Interviewer: The target is a bacterial phage tail protein, or possibly one domain of it: MPDPIISFIHAIHLAATAVEVPSETNKMDGVTDAPVNYTADSVDIAYLGQDGGWKRSMTTSKSFQIPISGHHMPEDPTHVLLRDAFLNNETVWLLIVKDADAAPGSQGDRFPVKVTSYEEGRTSTDVVTFSATLSGQGAPSAL
The starting design is a 64-residue minibinder: SKEYVEKRKRQLREEQRESGQRYDALIERAKNAGNPKALAKLKAQRADTEAQFERLFERVDAQA

The predicted pose of the binder on its target:
């Protein structure tokens, strides 16, 4: 049976363009955590006397955010791309493969993102780490 | 239709151009930072991305 950490790491890719698909060259090694957090923004709708004072709401927009972290690999082109995207405020695409054996369109998701925070650090044992916040730039699409 | 295919090809050519410019910038910054291993890997990634664009052009042409 597959090791979950190995499968998760193998499933994460970072691409410089929207058309790229998962490949060995854009596979992002070193990632230990990359949860997808979805949020819906809303506005309250209330008219005098209409709902007896009970609150209603209407969704105005949807967004997502992906805090990504792991071990920093400065010679890996995906890590270079991540840092560069932050410094130059450029969009990148995070590809999360959930089932590589599925048909195209059912293998995972493509997330258009901007890097809105980026940190590199060292642990007390000299392990070099990175963390970043990936902020959604439109809707995800299927892989 | 032929018009639909030509529109798709124009979109792909523009995306390909932008991809090339993006990788050229990444490669240039890796050179300036003195990171030769990252430089070599970025060039390989650029070549693989170009191959992906070539396959996409072939699929669009097959629809004509």
How does it sit?

Designer: It has two helices joined by a loop, and no convincing position on the target. Every structure and binding effect here comes from computer prediction, so each is a plausible estimate and none is a measurement. Each mutant is compared with the parent, the best design so far.

Interviewer: With asparagine in place of Tyr23 and histidine in place of Lys37 in the binder, neither having a defined contact, would binding suffer?

Designer: Yes, predicted binding suffers. The mutant is also unplaced, so contacts offer no explanation.

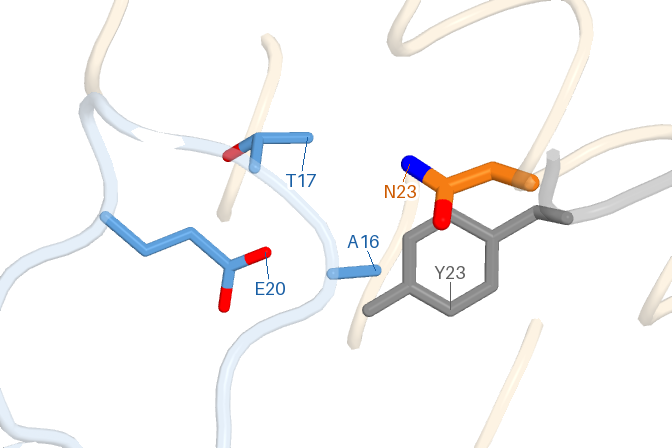
Asparagine in place of Tyr23 near target Ala16, Thr17 and Glu20, with the old side chain gray, the new one orange and target residues blue. Here and below, any dashes link polar atoms that lie close in one sampled model; the discussion ignores those that don't recur across predictions.

Interviewer: Consider lysine in place of Ala38 and asparagine in place of Thr49, both on the second helix without known partners. Do they raise, lower or preserve binding?

Designer: They lower it in the model. No reliable pose emerges, and I can't separate their effects.

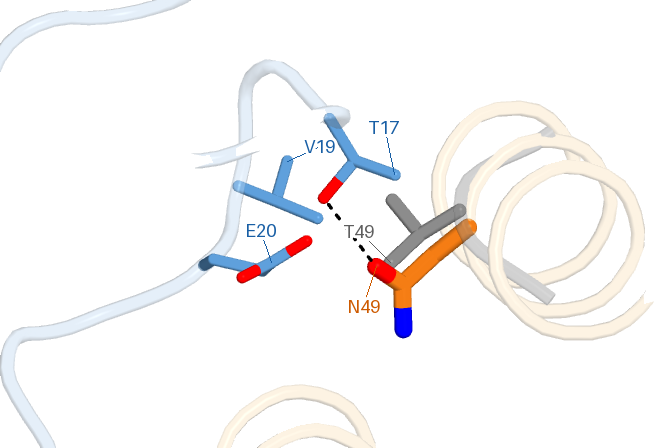
Asparagine in place of Thr49 near target Thr17, Val19 and Glu20, with the old binder overlaid on the new pose.

Interviewer: On the first helix, also without established contacts, indicate what aspartate in place of Ser19 and histidine in place of Arg22 do.

Designer: They lower predicted binding. The pair makes the binder more negative, which might disfavor an acidic surface, but the docking remains too uncertain to say.

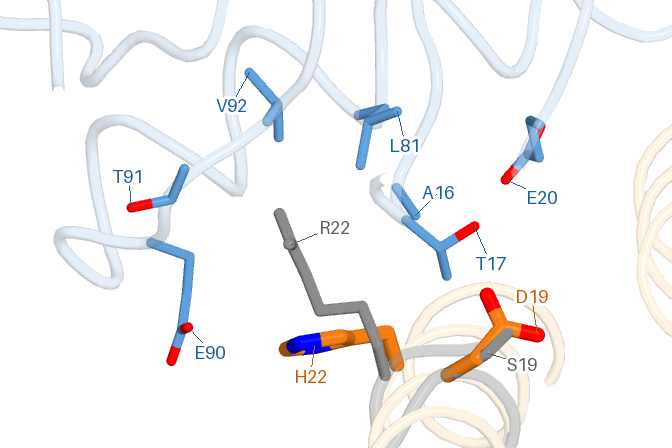
Histidine in place of Arg22 and aspartate in place of Ser19, with target Ala16, Glu20 and Glu90.

Interviewer: Categorise serine in place of Leu26, another first-helix residue with no assigned partner.

Designer: Affinity-reducing, by prediction, and still unplaced. Serine offers less nonpolar surface and favors helices less than leucine; either could matter.

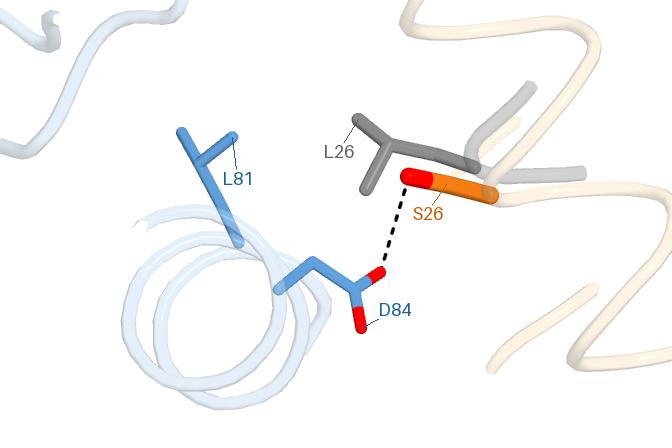
Serine in place of Leu26, with target Leu81 and Asp84.

Interviewer: What's the verdict on phenylalanine in place of Gln45, on the second helix, where no contact is established?

Designer: Favorable: stronger predicted binding, and now a credible pose. The ring rests against target Thr25, Asn26, Pro77 and Leu81. It probably anchors the binder by covering a partly nonpolar patch that suits glutamine's amide poorly. This mutant becomes the parent.

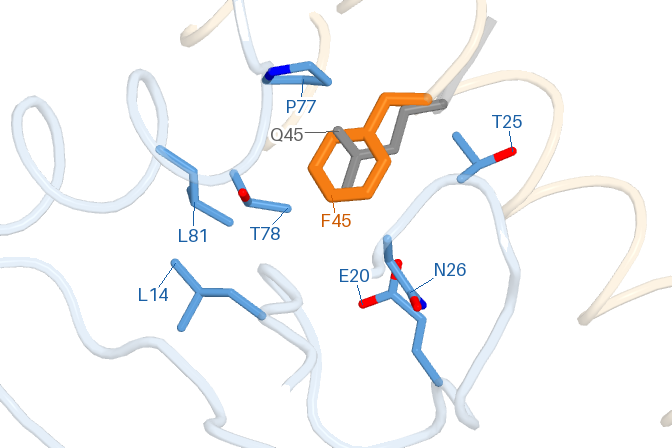
Phenylalanine in place of Gln45, among target Thr25, Asn26, Pro77 and Leu81.

Interviewer: Asp24, on the first helix, has no lasting contact with the target. With serine in its place, would binding suffer?

Designer: No, it is expected to hold steady. Serine finds no partner either, which likely explains the tolerance. The parent stays.

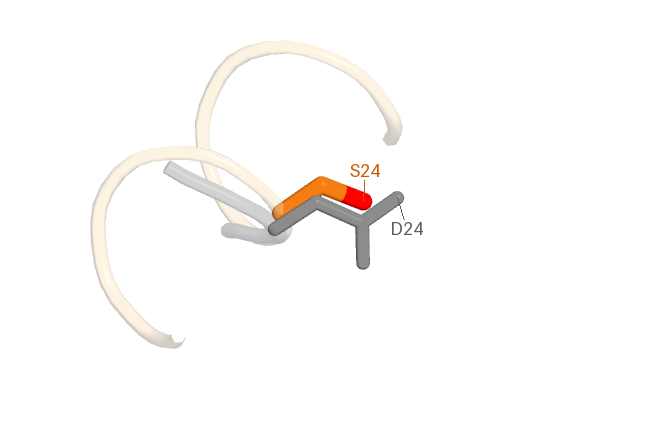
Serine in place of Asp24, with no target residue near enough to draw.

Interviewer: Binder Arg29 forms salt bridges with target Asp84 and Glu90 and leans on Asn88. Binder Asp48 hydrogen-bonds to target Ser23 and touches Thr25. Consider valine in place of Arg29 and asparagine in place of Asp48.

Designer: They lower computed binding, and the pose becomes unreliable. Valine cannot pair with acids, a plausible cause, though the asparagine may contribute.

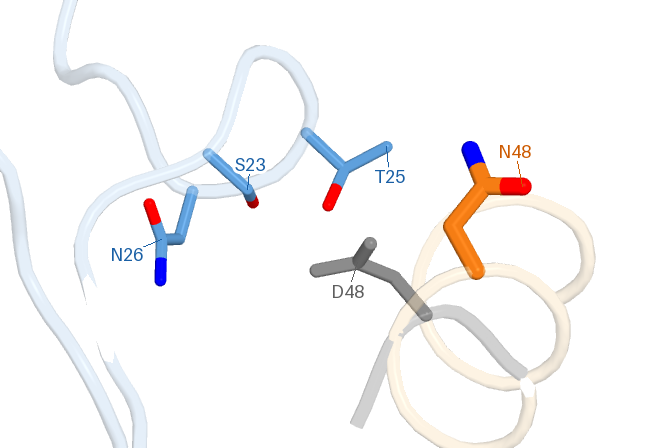
Asparagine in place of Asp48, with target Ser23, Thr25 and Asn26.

Interviewer: On the second helix, Lys41 lies against target Pro77, and Ala44 grazes target Thr25. Indicate the effect of serine in place of Lys41 with leucine in place of Ala44.

Designer: They roughly preserve predicted binding, and the parent is unchanged. Serine keeps the Pro77 contact and hydrogen-bonds to the target backbone at Glu75, while leucine still only grazes Thr25. Lysine's charge seems dispensable in this combination.

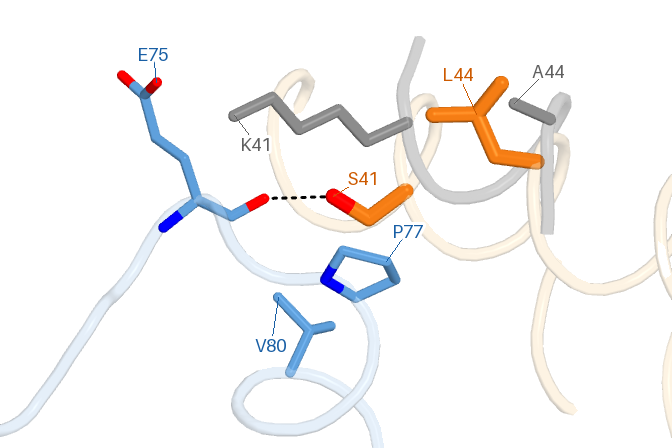
Serine in place of Lys41 and leucine in place of Ala44, with target Glu75, Pro77 and Val80.

Interviewer: Phe45 occupies its patch around target Pro77 and Leu81, and Phe53, further along that helix, meets target Val19. Categorise isoleucine in place of Phe45 with tyrosine in place of Phe53.

Designer: Affinity-reducing in the model, with no dependable docking. Isoleucine may not cover the patch as a flat ring does, or tyrosine's hydroxyl may sit badly near the valine.

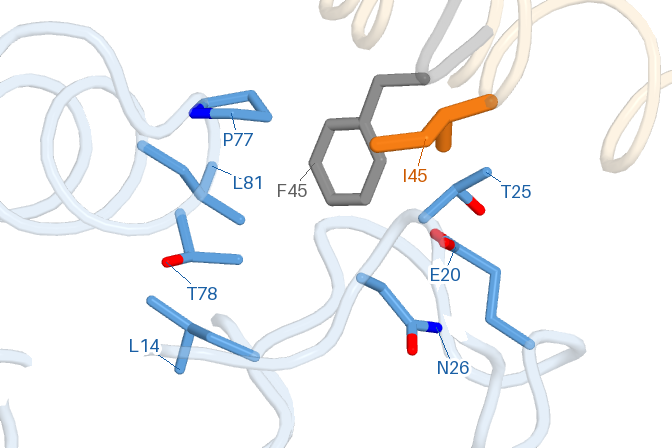
Isoleucine in place of Phe45, among target Thr25, Asn26, Pro77 and Leu81.

Interviewer: Asn35, in the binder's loop, brushes target Pro74 and Val80, and Lys41 touches target Pro77. What's the verdict on leucine in place of Asn35 with histidine in place of Lys41?

Designer: Unfavorable: much weaker predicted binding and no trustworthy pose. Those modest contacts don't explain so large a drop. Leucine might disturb the loop, or histidine might fit awkwardly.

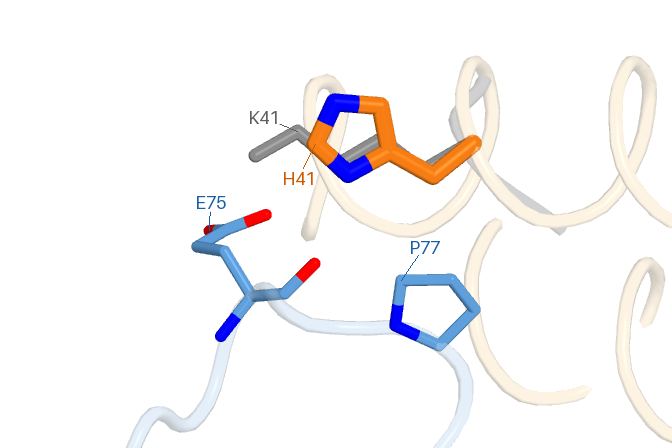
Histidine in place of Lys41, with target Glu75 and Pro77.

Interviewer: Arg29 pairs with target Asp84 and Glu90, and Phe53 covers target Val19. With valine in place of Arg29 and histidine in place of Phe53, would binding suffer?

Designer: Yes, predicted binding suffers badly, and the placement becomes uncertain. Removing salt bridges and making a nonpolar contact more polar probably loosens two separate holds together.

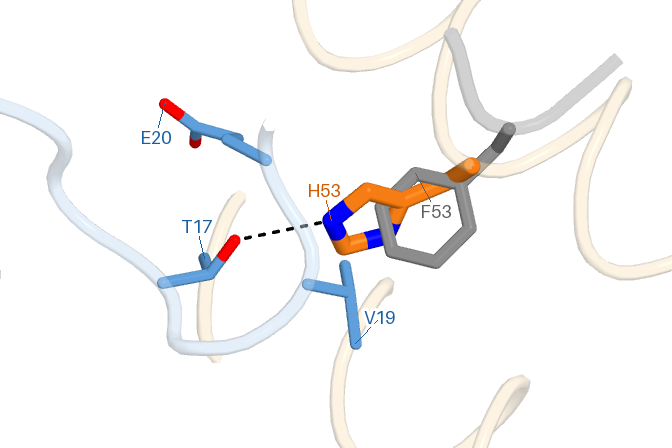
Histidine in place of Phe53, with target Thr17, Val19 and Glu20.

Interviewer: Consider glutamine in place of Arg29, the partner of those target acids, with leucine in place of Lys41, beside target Pro77.

Designer: They sharply lower modelled binding, leaving no firm pose. Glutamine can hydrogen-bond but has no charge. Every mutant lacking Arg29 fares poorly, suggesting its charge matters, although each carries a second edit.

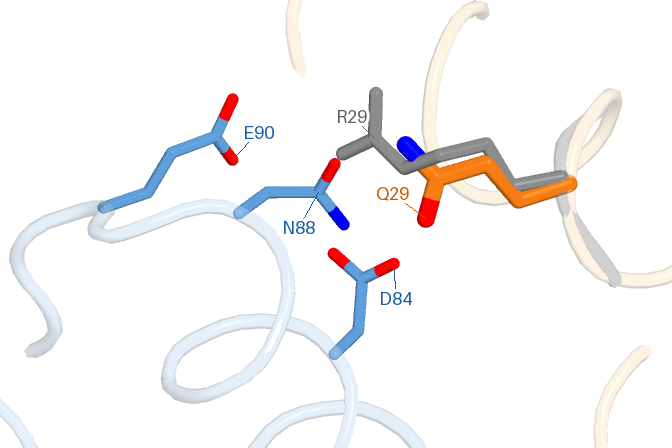
Glutamine in place of Arg29 near target Asp84, Asn88 and Glu90, with the mutant overlaid on the parent's pose.

Interviewer: Binder Tyr23 touches and hydrogen-bonds to both target Glu20 and Ala16, the latter through its backbone. Binder Gln52 rests on Glu20 and bonds to the backbone of target Val21. Indicate what alanine in place of Tyr23 and tryptophan in place of Gln52 do.

Designer: They greatly lower predicted binding, and the docking is no longer credible. Alanine cannot make tyrosine's bonds, and tryptophan may crowd this target loop, so both are suspects.

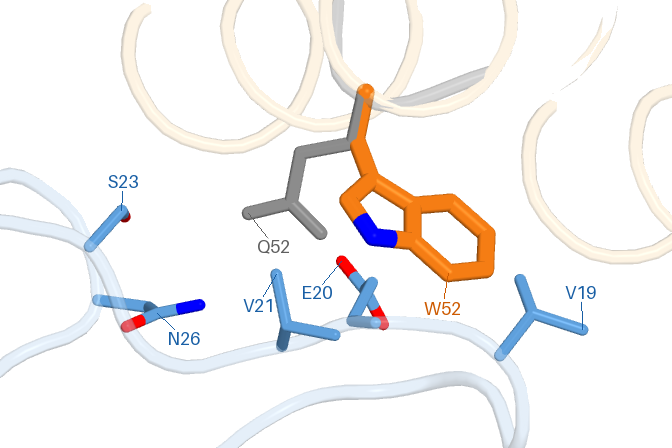
Tryptophan in place of Gln52 near target Glu20, Val21 and Ser23, with the mutant overlaid on the parent's pose.

Interviewer: On the second helix, Ala38 just reaches target Pro74, Glu75 and Val80, and Ala44 skims target Thr25. Categorise leucine in place of Ala38 with asparagine in place of Ala44.

Designer: Strongly affinity-enhancing, by prediction, so both edits enter the parent. Leucine settles against Glu75 and Val80, while asparagine remains marginal. Leucine filling spare room is the likelier cause, though it isn't tested alone. The gain comes despite binder Tyr23 losing its hydrogen bond to target Glu20, and binder Leu42 its contact with Val80.

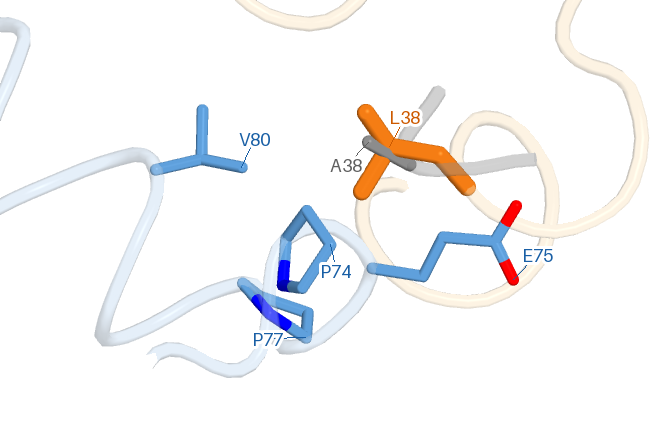
Leucine in place of Ala38, with target Pro74, Glu75, Pro77 and Val80.

Interviewer: On the first helix, Leu12 touches target Val19, and Leu26 lies against target Leu81 and Asp84. What's the verdict on valine in place of Leu12 with glutamate in place of Leu26?

Designer: Unfavorable: far weaker computed binding, with no settled position. Glutamate would put a negative charge beside Asp84, and the shorter valine may fall short of Val19.

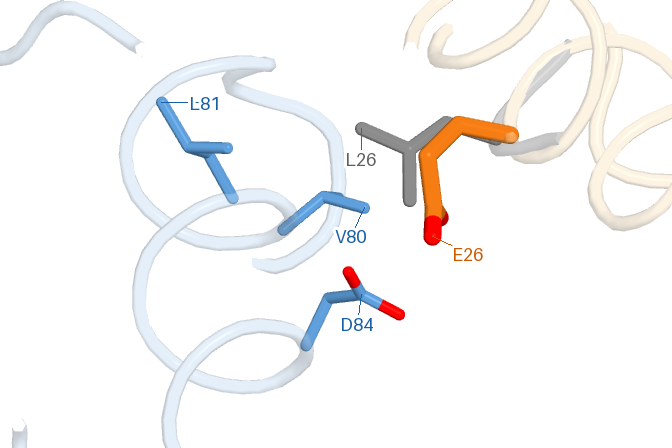
Glutamate in place of Leu26 near target Val80, Leu81 and Asp84, with the mutant overlaid on the parent's pose.

Interviewer: Glu15, on the same helix, skims target Thr17, Ala18 and Val19, while Leu26 meets target Leu81 and Asp84. With tryptophan in place of Glu15 and isoleucine in place of Leu26, would binding suffer?

Designer: Yes, it is predicted to. Tryptophan contacts Val19 and binder Leu42 regains target Val80, but isoleucine keeps only Asp84. Binder Arg22 also loses a hydrogen bond to the target's Ala16 backbone, and binder Lys37 its salt bridge with target Glu75. Either edit may shift the helices enough to outweigh the new packing.

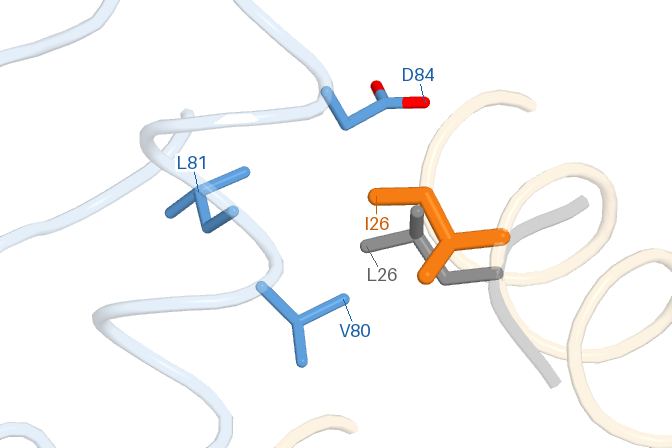
Isoleucine in place of Leu26, with target Val80, Leu81 and Asp84.

Interviewer: Consider tyrosine in place of Leu26, against those same partners, with methionine in place of Phe45, which now touches target Thr25, Asn26, Pro77, Thr78 and Leu81.

Designer: They lower expected binding steeply. Tyrosine keeps leucine's contacts and hydrogen-bonds to Asp84, but methionine misses Thr78 and Leu81. Elsewhere, binder Leu38 gains target Pro77 and binder Asp48 bonds to Thr25, while Lys37 loses its salt bridge. I suspect the poorly filled anchor site, though tyrosine's bulk could also hurt.

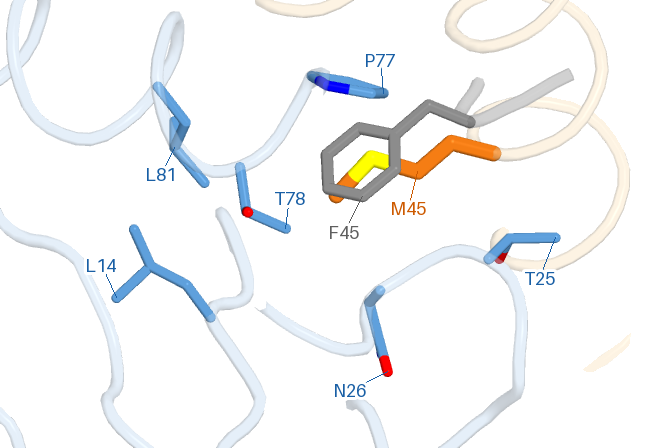
Methionine in place of Phe45, among target Thr25, Asn26, Pro77, Thr78 and Leu81.

Interviewer: Asn35, in the loop, now only brushes target Glu75, and Glu50, on the second helix, has no stable target contact. Indicate the effect of arginine in place of Asn35 with asparagine in place of Glu50.

Designer: They raise predicted binding, and both are kept. Arginine hydrogen-bonds to the target's Pro74 backbone and forms a salt bridge with Glu75, as binder Lys37 loses its own. Binder Leu38 adds a backbone hydrogen bond to Glu75. Asn50 finds no steady partner, so arginine probably drives the gain, though removing a negative charge may help too.

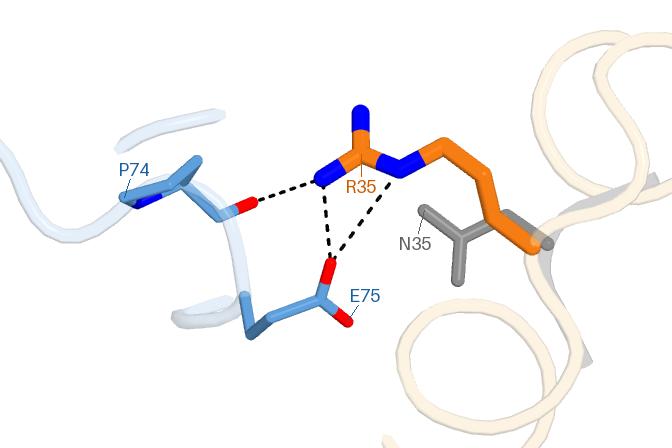
Arginine in place of Asn35, with target Pro74 and Glu75.

Interviewer: Which design is best overall?

Designer: That one, carrying Arg35, Leu38, Asn44, Phe45 and Asn50. Its modelled interface is confident, and it is predicted to bind far better than the start: SKEYVEKRKRQLREEQRESGQRYDALIERAKNAGRPKLLAKLKNFRADTNAQFERLFERVDAQA

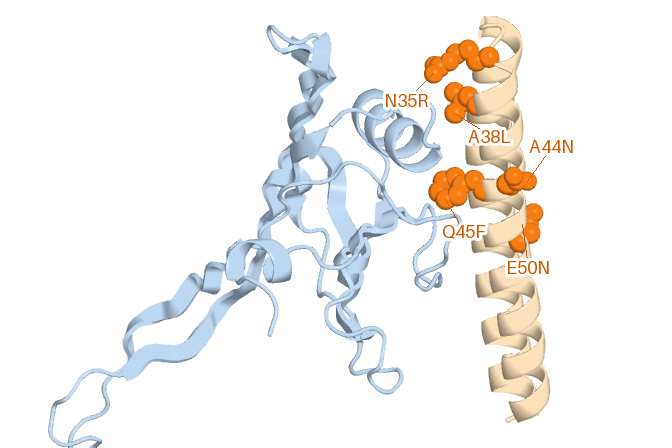
The final complex, with the target pale blue, the binder pale orange and side chains that differ from the start as orange spheres.

Interviewer: What does this target want from a binder?

Designer: The predictions favor an aromatic anchor, Phe45, against target Thr25, Asn26, Pro77, Thr78 and Leu81; it is the only gain traced to a single edit. Around it they favor nonpolar packing: binder Leu38 on target Val80, Leu42 on Pro77, Leu26 beside Asp84, and Phe53 and Leu56 on Val19.

They also favor arginines facing the target's acids: Arg22 with Glu90, Arg29 with Asp84, and Arg35 with Glu75. Along the target loop from Ala16 to Ser23, binder Tyr23 packs, while Asp48, Thr49 and Gln52 supply hydrogen bonds, although Asp48 sits near the like charge of Glu20.

Binder positions 24 and 44 look tolerant. The predictions discourage giving up the ring at 45, neutralising Arg29, replacing Leu26, especially with an acid, or making position 53 more polar, bearing in mind that most of those warnings rest on paired edits.